# Antibody Fv variants against a Brevundimonas PilZ domain-containing protein

The target is a PilZ domain-containing protein from Brevundimonas.

Target sequence: MSIERRLEPRSAIEGRALIVAPAVEHTCRLIDQSRSGLRIRLDRSVSLPREGFIVDLPTGIATPVQIVWQKGMEAGLKRTGEGATLRGLVPSRLIAVRDAWQRAGGR

Starting Fv, numbered sequentially along each chain: VH: QITLKESGPTLVKPTQTLTLTCTFSGFSLSNSDVDISWIRQPPGKALEWLASIGYDDNGYNNPSLKSRLTVTKDTSKNQVVLTMTNMDPVDTATYYCARSLYDPTVAVGLDIWGQGTLVTVSS VL: DIQMTQSPSSLSTSVGDRVTITCRASQDIDSALAWYQQKPGKAPKLLIYAADNLQSGVASRFSGSGSGTDFTFTISSLQPEDVATYFCQQIYQYPYTFGQGTKLEIK

Co-folded model of the target and the binder:
């Protein structure tokens, strides 16, 4: 039995963010979102890896994501876990992400 | 009800510029989850993606043809225009416009196609 | 550029047979793969999107599977009206490339 994947309701958002993965650290803008995902626009066209974190620059909330498509400077991201704050004590797996956030002017 | 239709010349001479128009209805390019894509298919051969345009004013072109292609839109007329310079007999193909559909978690691809228009490049 | 290698290039088989067509991407494209059917003189028709989702209005004998680099398209029981050329396409990133096609015929 094939089940058609349903498009979710969308809302426009605005905001500055950082996409972080091994060897990847780029600022981007949030374009819109759904329950399960985000659309972003990068400041240049680069190839993104399959997995990474999206960090909301003002709040320092890092959310794990998978890149599911890319068209030009835009990409679609699926959230793969809950967001975690980069302020205060962070798990060892998030130290590199916090360092990237701080380099982008976070805190 | 969603429709797309290609229009333009069916015969062009070598070196001329081809201009094709895609007229669409039932959706808007101001919606960030759709693009119009141009695809061509030489007789008996594979499909080739040429260009796409959506709510962003800039089009995206196949790098192998980038100096020859321009894609623009007129949202007030629900039209997308493909221009291809310096036509050659090898560019003889059926040209399609099609809708590309996206959301944050899924790229659906070309869910609605025009009927296509055969463009022959011959003296 | 992401190359899509489709096999076989042609296939001749009998009504009722199971048909399998494969598509390999030159890099990880997640599940950003579509399958199209094209009958002579007609535009392609989307059958499968996101590797394994059946498009609305498409017969249940068609299915897709795979992720990453290796993808499979299946017709569970070939019908006379399935004589066509089948294409895969990656829609992970520009340029959106197609496989070279598989021409399906009935013996």
């Amino acid at each position: 039995m094939s089940i058609e994947r349903r498009l979710e309701p969308r809302s426009a958002i605005e905001g500055r963010a950082l996409i972080v993965a091994p060897a990847v650290e780029h600022t981007c803008r949030l374009i819109d979102q759904s329950r399960s995902g985000l659309r972003i626009r990068l400041d240049r066209s680069v190839s993104l890896p399959r997995e990474g974190f999206i960090v909301d620059l003002p709040t320092g909330i890092a959310t794990p994501v998978q890149i599911v498509w890319q068209k030009g400077m835009e990409a679609g991201l699926k959230r793969t876990g809950e967001g975690a704050t980069l302020r205060g004590l962070v798990p060892s797996r998030l130290i590199a992400v916090r360092d990237a956030w701080q380099r982008a002017g976070g805190r | 009800q969603i429709t797309l239709k290609e229009s333009g010349p069916t015969l062009v001479k070598p070196t001329q510029t081809l201009t094709l128009t895609c007229t669409f209805s039932g959706f808007s390019l101001s919606n960030s989850d759709v693009d119009i894509s141009w695809i061509r298919q030489p007789p008996g051969k594979a499909l080739e993606w040429l260009a796409s345009i959506g709510y962003d004013d800039n089009g995206y072109n196949n790098p192998s043809l980038k100096s020859r292609l321009t894609v623009t839109k007129d949202t007030s007329k629900n039209q997308v225009v493909l221009t291809m310079t310096n036509m050659d007999p090898v560019d003889t193909a059926t040209y399609y416009c099609a809708r590309s559909l996206y959301d944050p978690t899924v790229a659906v691809g070309l869910d609605i196609w025009g009927q296509g228009t055969l463009v022959t490049v011959s003296s | 550029d992401i190359q899509m290698t489709q096999s076989p290039s042609s296939l001749s088989t009998s009504v009722g047979d199971r048909v399998t067509i494969t598509c390999r991407a030159s890099q990880d494209i997640d599940s950003a793969l579509a399958w199209y059917q094209q009958k002579p003189g007609k535009a392609p028709k989307l059958l499968i999107y996101a590797a394994d989702n059946l498009q609305s209005g498409v017969a249940s004998r068609f299915s897709g599977s795979g992720s990453g680099t290796d993808f499979t398209f299946t017709i569970s029981s070939l019908q006379p009206e399935d004589v066509a050329t089948y294409f895969c396409q990656q829609i992970y990133q520009y340029p959106y490339t197609f496989g070279q096609g598989t021409k399906l015929e009935i013996k």

All structures and binding effects described here come from computation rather than measurement.

## Light-chain Tyr49 to glutamine

Glutamine in place of light-chain Tyr49 is predicted to be harmful, so the starting design remains the template, the best variant so far. This framework tyrosine rests against target Glu4. The mutant cannot be placed reliably on the target, which leaves its contacts unknown.

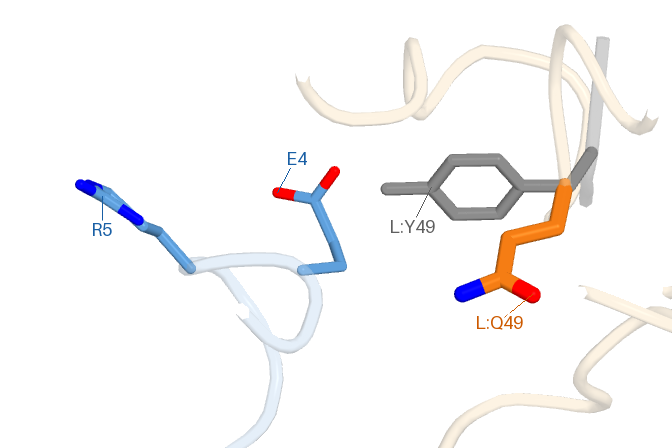
Glutamine (orange) in place of light-chain Tyr49 (gray), with target Glu4 and Arg5 (blue). Each close-up shows one of several predicted models, with close polar atoms joined by dashes; the text counts only contacts that most of the models share.

## Heavy-chain Tyr102 to phenylalanine, light-chain Gln93 to aspartate

Phenylalanine in place of heavy-chain Tyr102, with aspartate in place of light-chain Gln93, is a predicted gain, and both enter the template. In CDR-H3, the ring still lies against target Trp69 and Lys71 without its hydroxyl, and the backbone adds a hydrogen bond to target Arg39. In CDR-L3, aspartate sits against target Gln70, which glutamine only grazes. Neither mutation can be credited alone.

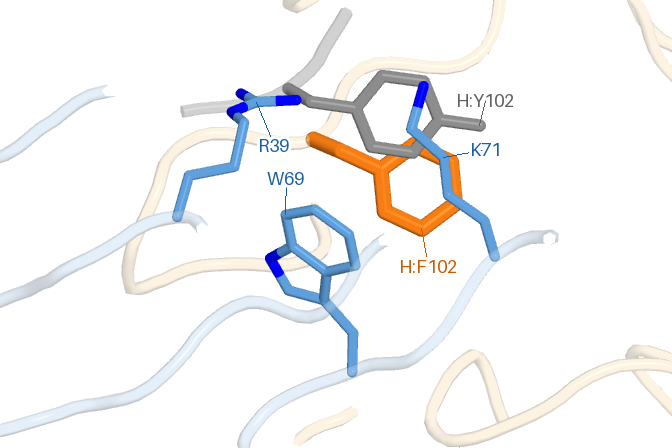
Phenylalanine in place of heavy-chain Tyr102, with target Arg39, Trp69 and Lys71.

## Heavy-chain Tyr60 to glutamate

Glutamate in place of heavy-chain Tyr60 is a large predicted loss. The CDR-H2 tyrosine contacts target Lys71 and Gly72, whereas the mutant yields no dependable complex. A carboxylate may be poorly accommodated here despite the nearby lysine.

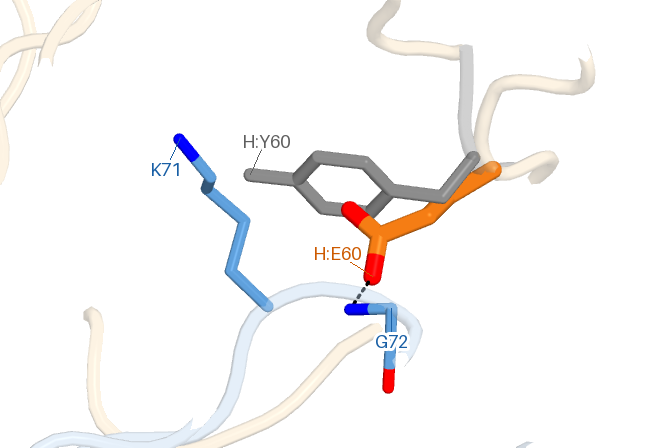
Glutamate in place of heavy-chain Tyr60, with target Lys71 and Gly72.

## Heavy-chain Tyr60 to leucine

Leucine in place of heavy-chain Tyr60 scores below the template. It keeps the contacts with target Lys71 and Gly72, but light-chain Tyr94 loses touch with that lysine, so the cost may be indirect.

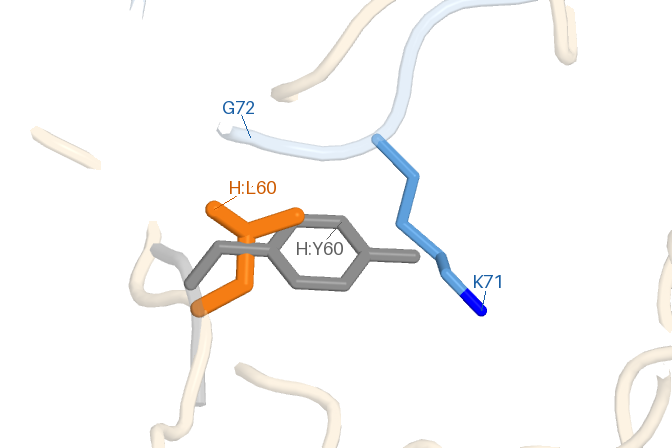
Leucine in place of heavy-chain Tyr60, with target Lys71 and Gly72.

## Light-chain Tyr92 to tryptophan

With tryptophan in place of light-chain Tyr92, the Fv is far less likely to bind, by the model. This CDR-L3 tyrosine fits against target Arg50, Ile67 and Val68 and forms a main-chain hydrogen bond with target Gln70. The mutant has no reliable placement, perhaps because the larger indole cannot fit while that bond is kept.

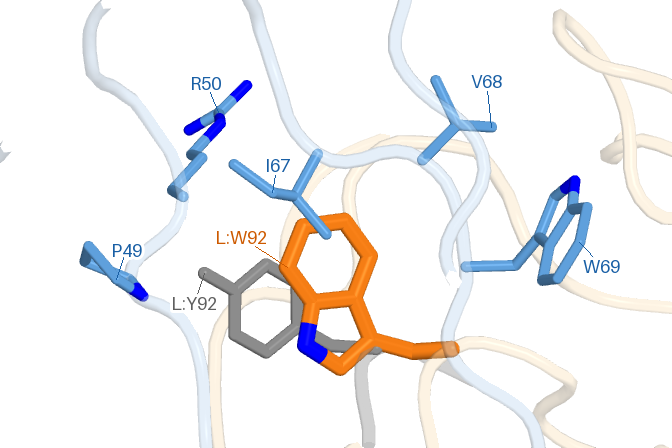
Tryptophan in place of light-chain Tyr92, with target Pro49, Arg50, Ile67, Val68 and Trp69.

## Light-chain Tyr49 to arginine

Arginine in place of light-chain Tyr49 is expected to hurt. In this template the tyrosine has no consistent target contact, and arginine only brushes target Glu4, forming no salt bridge. The contacts do not explain the loss.

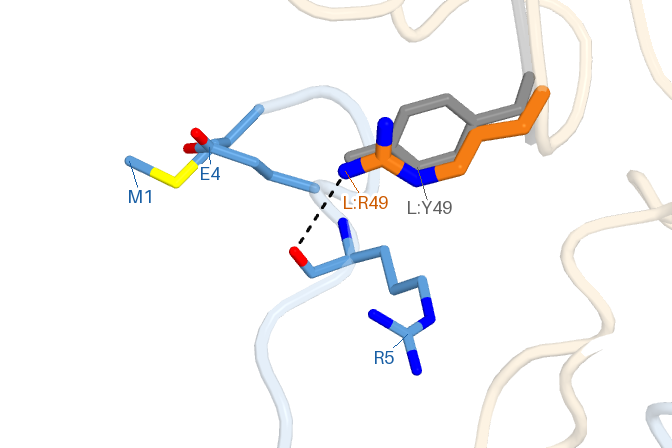
Arginine in place of light-chain Tyr49, with target Met1, Glu4 and Arg5.

## Heavy-chain Asn58 to aspartate and Leu110 to phenylalanine, light-chain Asp93 to glutamine

This step puts aspartate in place of heavy-chain Asn58, phenylalanine in place of heavy-chain Leu110 and glutamine in place of light-chain Asp93. The combination is predicted to be helpful and becomes the template. The restored glutamine keeps the contact with target Gln70 and adds a hydrogen bond to it. Heavy-chain positions 58 (CDR-H2) and 110 (CDR-H3) make no consistent target contact before or after, but indirect contributions cannot be excluded.

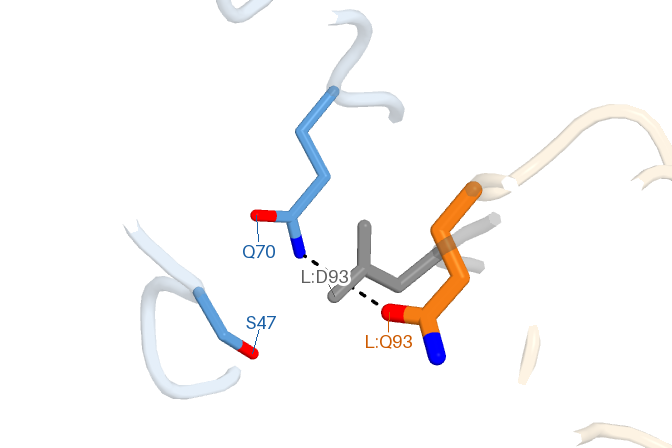
Glutamine in place of light-chain Asp93, with target Ser47 and Gln70.

## Heavy-chain Phe102 to tyrosine, light-chain Gln93 to asparagine

Tyrosine in place of heavy-chain Phe102, with asparagine in place of light-chain Gln93, gives a predicted loss. The ring stays against target Trp69 and Lys71, but the backbone hydrogen bond to target Arg39 disappears. Asparagine, one methylene shorter, touches target Gln70 without hydrogen bonding. Either missing bond could matter.

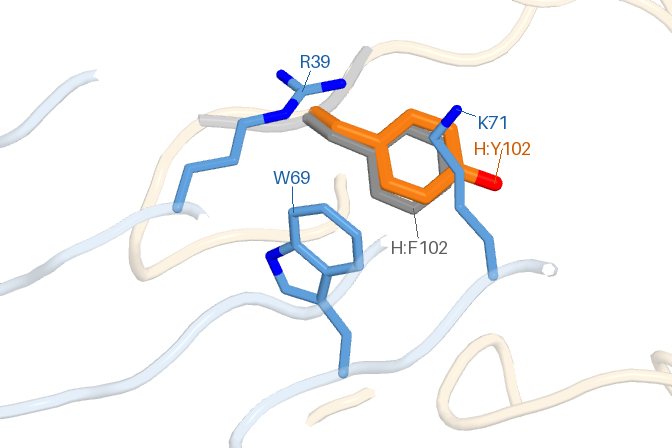
Tyrosine in place of heavy-chain Phe102, with target Arg39, Trp69 and Lys71.

## Heavy-chain Asp33 to phenylalanine, light-chain Ala32 to arginine

Phenylalanine in place of heavy-chain Asp33, with arginine in place of light-chain Ala32, scores far below the template. The CDR-H1 aspartate forms salt bridges with target Arg10 and Arg39, and the CDR-L1 alanine grazes target Val68. No trustworthy complex emerges for the mutant. Lost charge pairing, a bulky cation beside the valine, or both may be responsible.

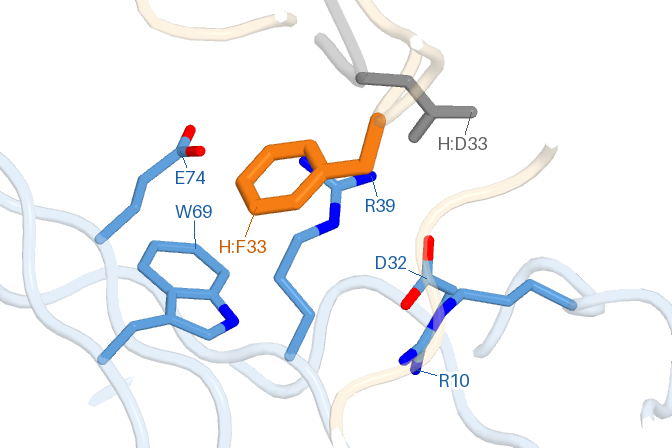
Phenylalanine in place of heavy-chain Asp33, with target Arg10, Asp32, Arg39, Trp69 and Glu74.

## Light-chain Asp30 to glycine

Glycine in place of light-chain Asp30 is expected to help and is carried forward. The CDR-L1 aspartate touches target Val68 and pairs with target Arg50 and Lys78, while glycine hardly reaches Arg50. Elsewhere, heavy-chain Val108 and light-chain Tyr49 gain contact with target Ile3. A shift in how the Fv sits may outweigh the lost salt bridges.

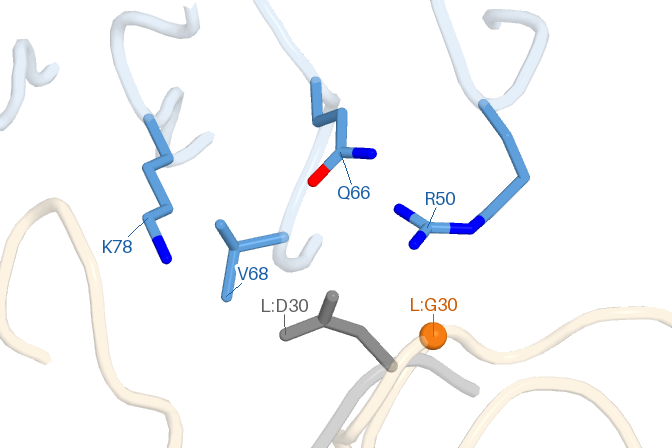
Glycine in place of light-chain Asp30, with target Arg50, Gln66, Val68 and Lys78.

## Heavy-chain Ser32 to isoleucine

Isoleucine in place of heavy-chain Ser32 scores above the template and is retained. This CDR-H1 position keeps its backbone hydrogen bond to target Arg39 and now also lies against that arginine, plausibly because the larger nonpolar side chain covers more of it. Heavy-chain Tyr55 gains a hydrogen bond to target Glu74, and heavy-chain Asp58 a salt bridge to target Arg41, while heavy-chain Asp33 loses its bridge to Arg39.

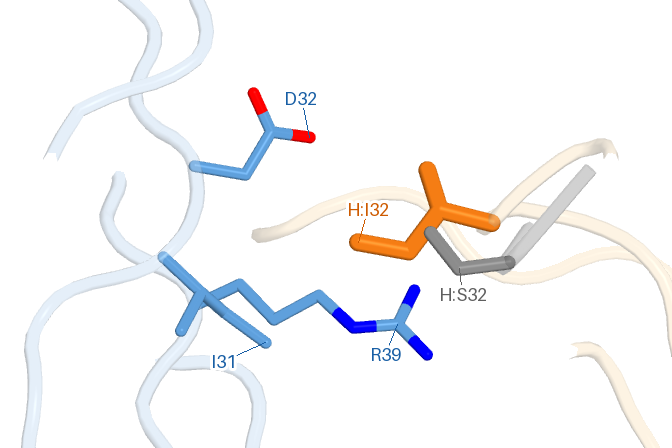
Isoleucine in place of heavy-chain Ser32, with target Ile31, Asp32 and Arg39.

## Heavy-chain Val106 to methionine, light-chain Asp28 to valine and Gly30 to tyrosine

This step combines methionine in place of heavy-chain Val106, valine in place of light-chain Asp28 and tyrosine in place of light-chain Gly30. It is predicted to be very harmful. In CDR-H3, methionine trades contact with target Leu7 for glancing contacts with target Val68 and Trp69. In CDR-L1, valine gives up the salt bridge to target Arg50, and the new tyrosine meets that arginine while light-chain Tyr92 loses it. The individual effects cannot be separated.

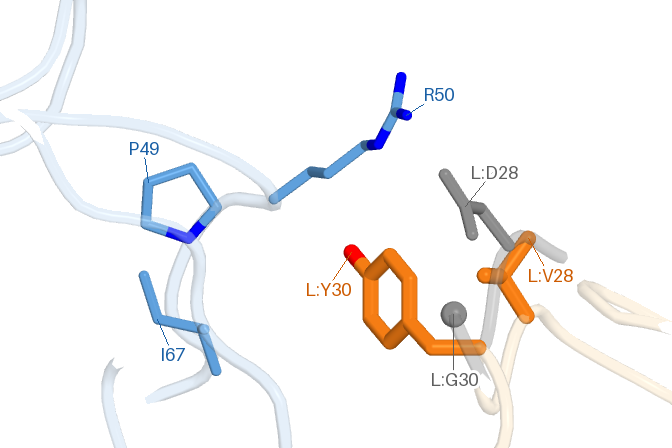
Tyrosine in place of light-chain Gly30 and valine in place of light-chain Asp28, with target Pro49, Arg50 and Ile67.

## Light-chain Gly30 to glutamate

Glutamate in place of light-chain Gly30 makes binding less likely, by the model. Where glycine only skims target Arg50, glutamate reaches target Val68 and pairs with target Lys78, but heavy-chain Asp58 loses its bridge to target Arg41. Both acids rank below glycine, suggesting that salt bridges here do not repay the cost of accommodating the side chain.

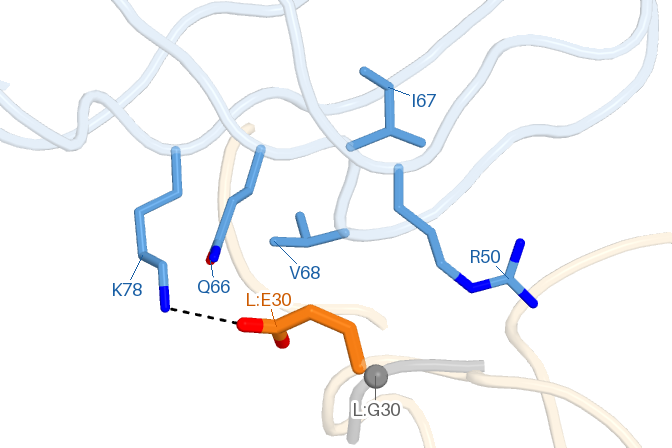
Glutamate in place of light-chain Gly30, with target Arg50, Gln66, Ile67, Val68 and Lys78.

## Heavy-chain Tyr55 to lysine, light-chain Asp28 to tyrosine

Lysine in place of heavy-chain Tyr55, with tyrosine in place of light-chain Asp28, is expected to hurt. In CDR-H2, lysine fails to keep the tyrosine's contact and hydrogen bond with target Glu74, despite its complementary charge. The new light-chain tyrosine touches target Arg50 and hydrogen bonds to target Gln66, but cannot replace the salt bridge to Arg50. Either mutation may account for the loss.

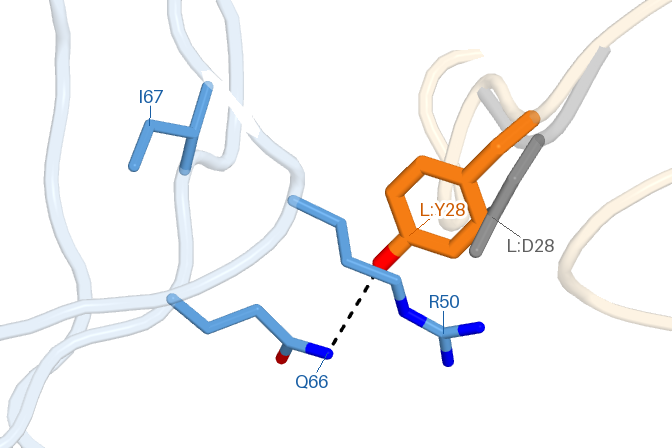
Tyrosine in place of light-chain Asp28, with target Arg50, Gln66 and Ile67.

## Heavy-chain Asp35 to glutamate and Tyr60 to serine

Glutamate in place of heavy-chain Asp35, with serine in place of heavy-chain Tyr60, is predicted to be harmless but no real gain, so the template stands. The longer CDR-H1 acid preserves the salt bridge to target Lys71, while serine drops the contact with target Gly72. A ring at position 60 thus seems dispensable, at least in this pairing.

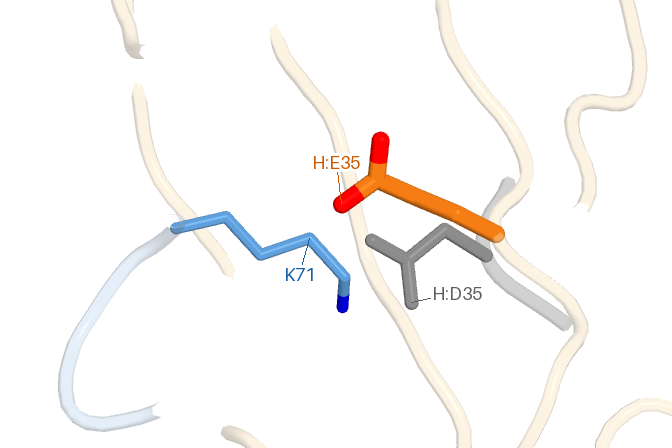
Glutamate in place of heavy-chain Asp35, with target Lys71.

## The resulting design and what the predictions favor

The best design carries heavy-chain Ile32, Asp58, Phe102 and Phe110 with light-chain Gly30, a large predicted gain over the start.

Final Fv: VH: QITLKESGPTLVKPTQTLTLTCTFSGFSLSNIDVDISWIRQPPGKALEWLASIGYDDDGYNNPSLKSRLTVTKDTSKNQVVLTMTNMDPVDTATYYCARSLFDPTVAVGFDIWGQGTLVTVSS VL: DIQMTQSPSSLSTSVGDRVTITCRASQDIGSALAWYQQKPGKAPKLLIYAADNLQSGVASRFSGSGSGTDFTFTISSLQPEDVATYFCQQIYQYPYTFGQGTKLEIK

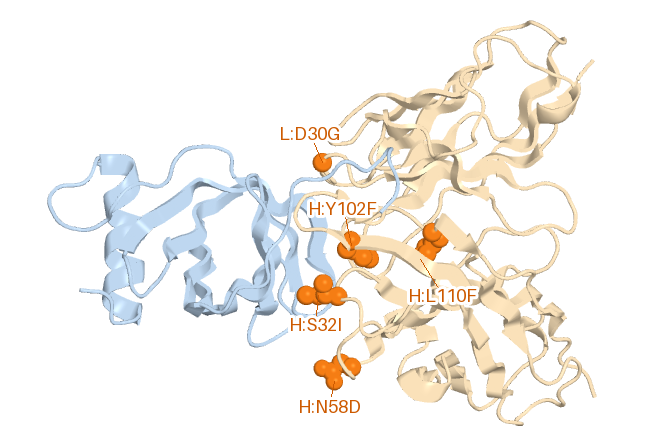
The final complex, with the target pale blue, the Fv pale orange and side chains that differ from the start as orange spheres.

The modelled interface centers on the target strand bearing Trp69 and Lys71. There the predictions favor an aromatic ring at heavy-chain 102, probably phenylalanine, tyrosine at light-chain 92 and, tentatively, a hydrogen-bonding glutamine at light-chain 93. Heavy-chain Pro104, never varied, adds a main-chain bond to target Leu77.

Around this center, the favored designs meet basic target residues with acids: heavy-chain 33 with Arg10, heavy-chain 35 with Lys71, heavy-chain 56 and 58 with Arg41, and light-chain 28 with Arg50. Single mutations support nonpolar isoleucine at heavy-chain 32, glycine at light-chain 30 and tyrosine at light-chain 49.

The predictions disfavor tryptophan at light-chain 92, glutamate or leucine at heavy-chain 60, and acids at light-chain 30, even though those acids form salt bridges. Replacing heavy-chain Asp33, heavy-chain Tyr55 or light-chain Asp28 also looks unfavorable, although that evidence comes only from combined mutations.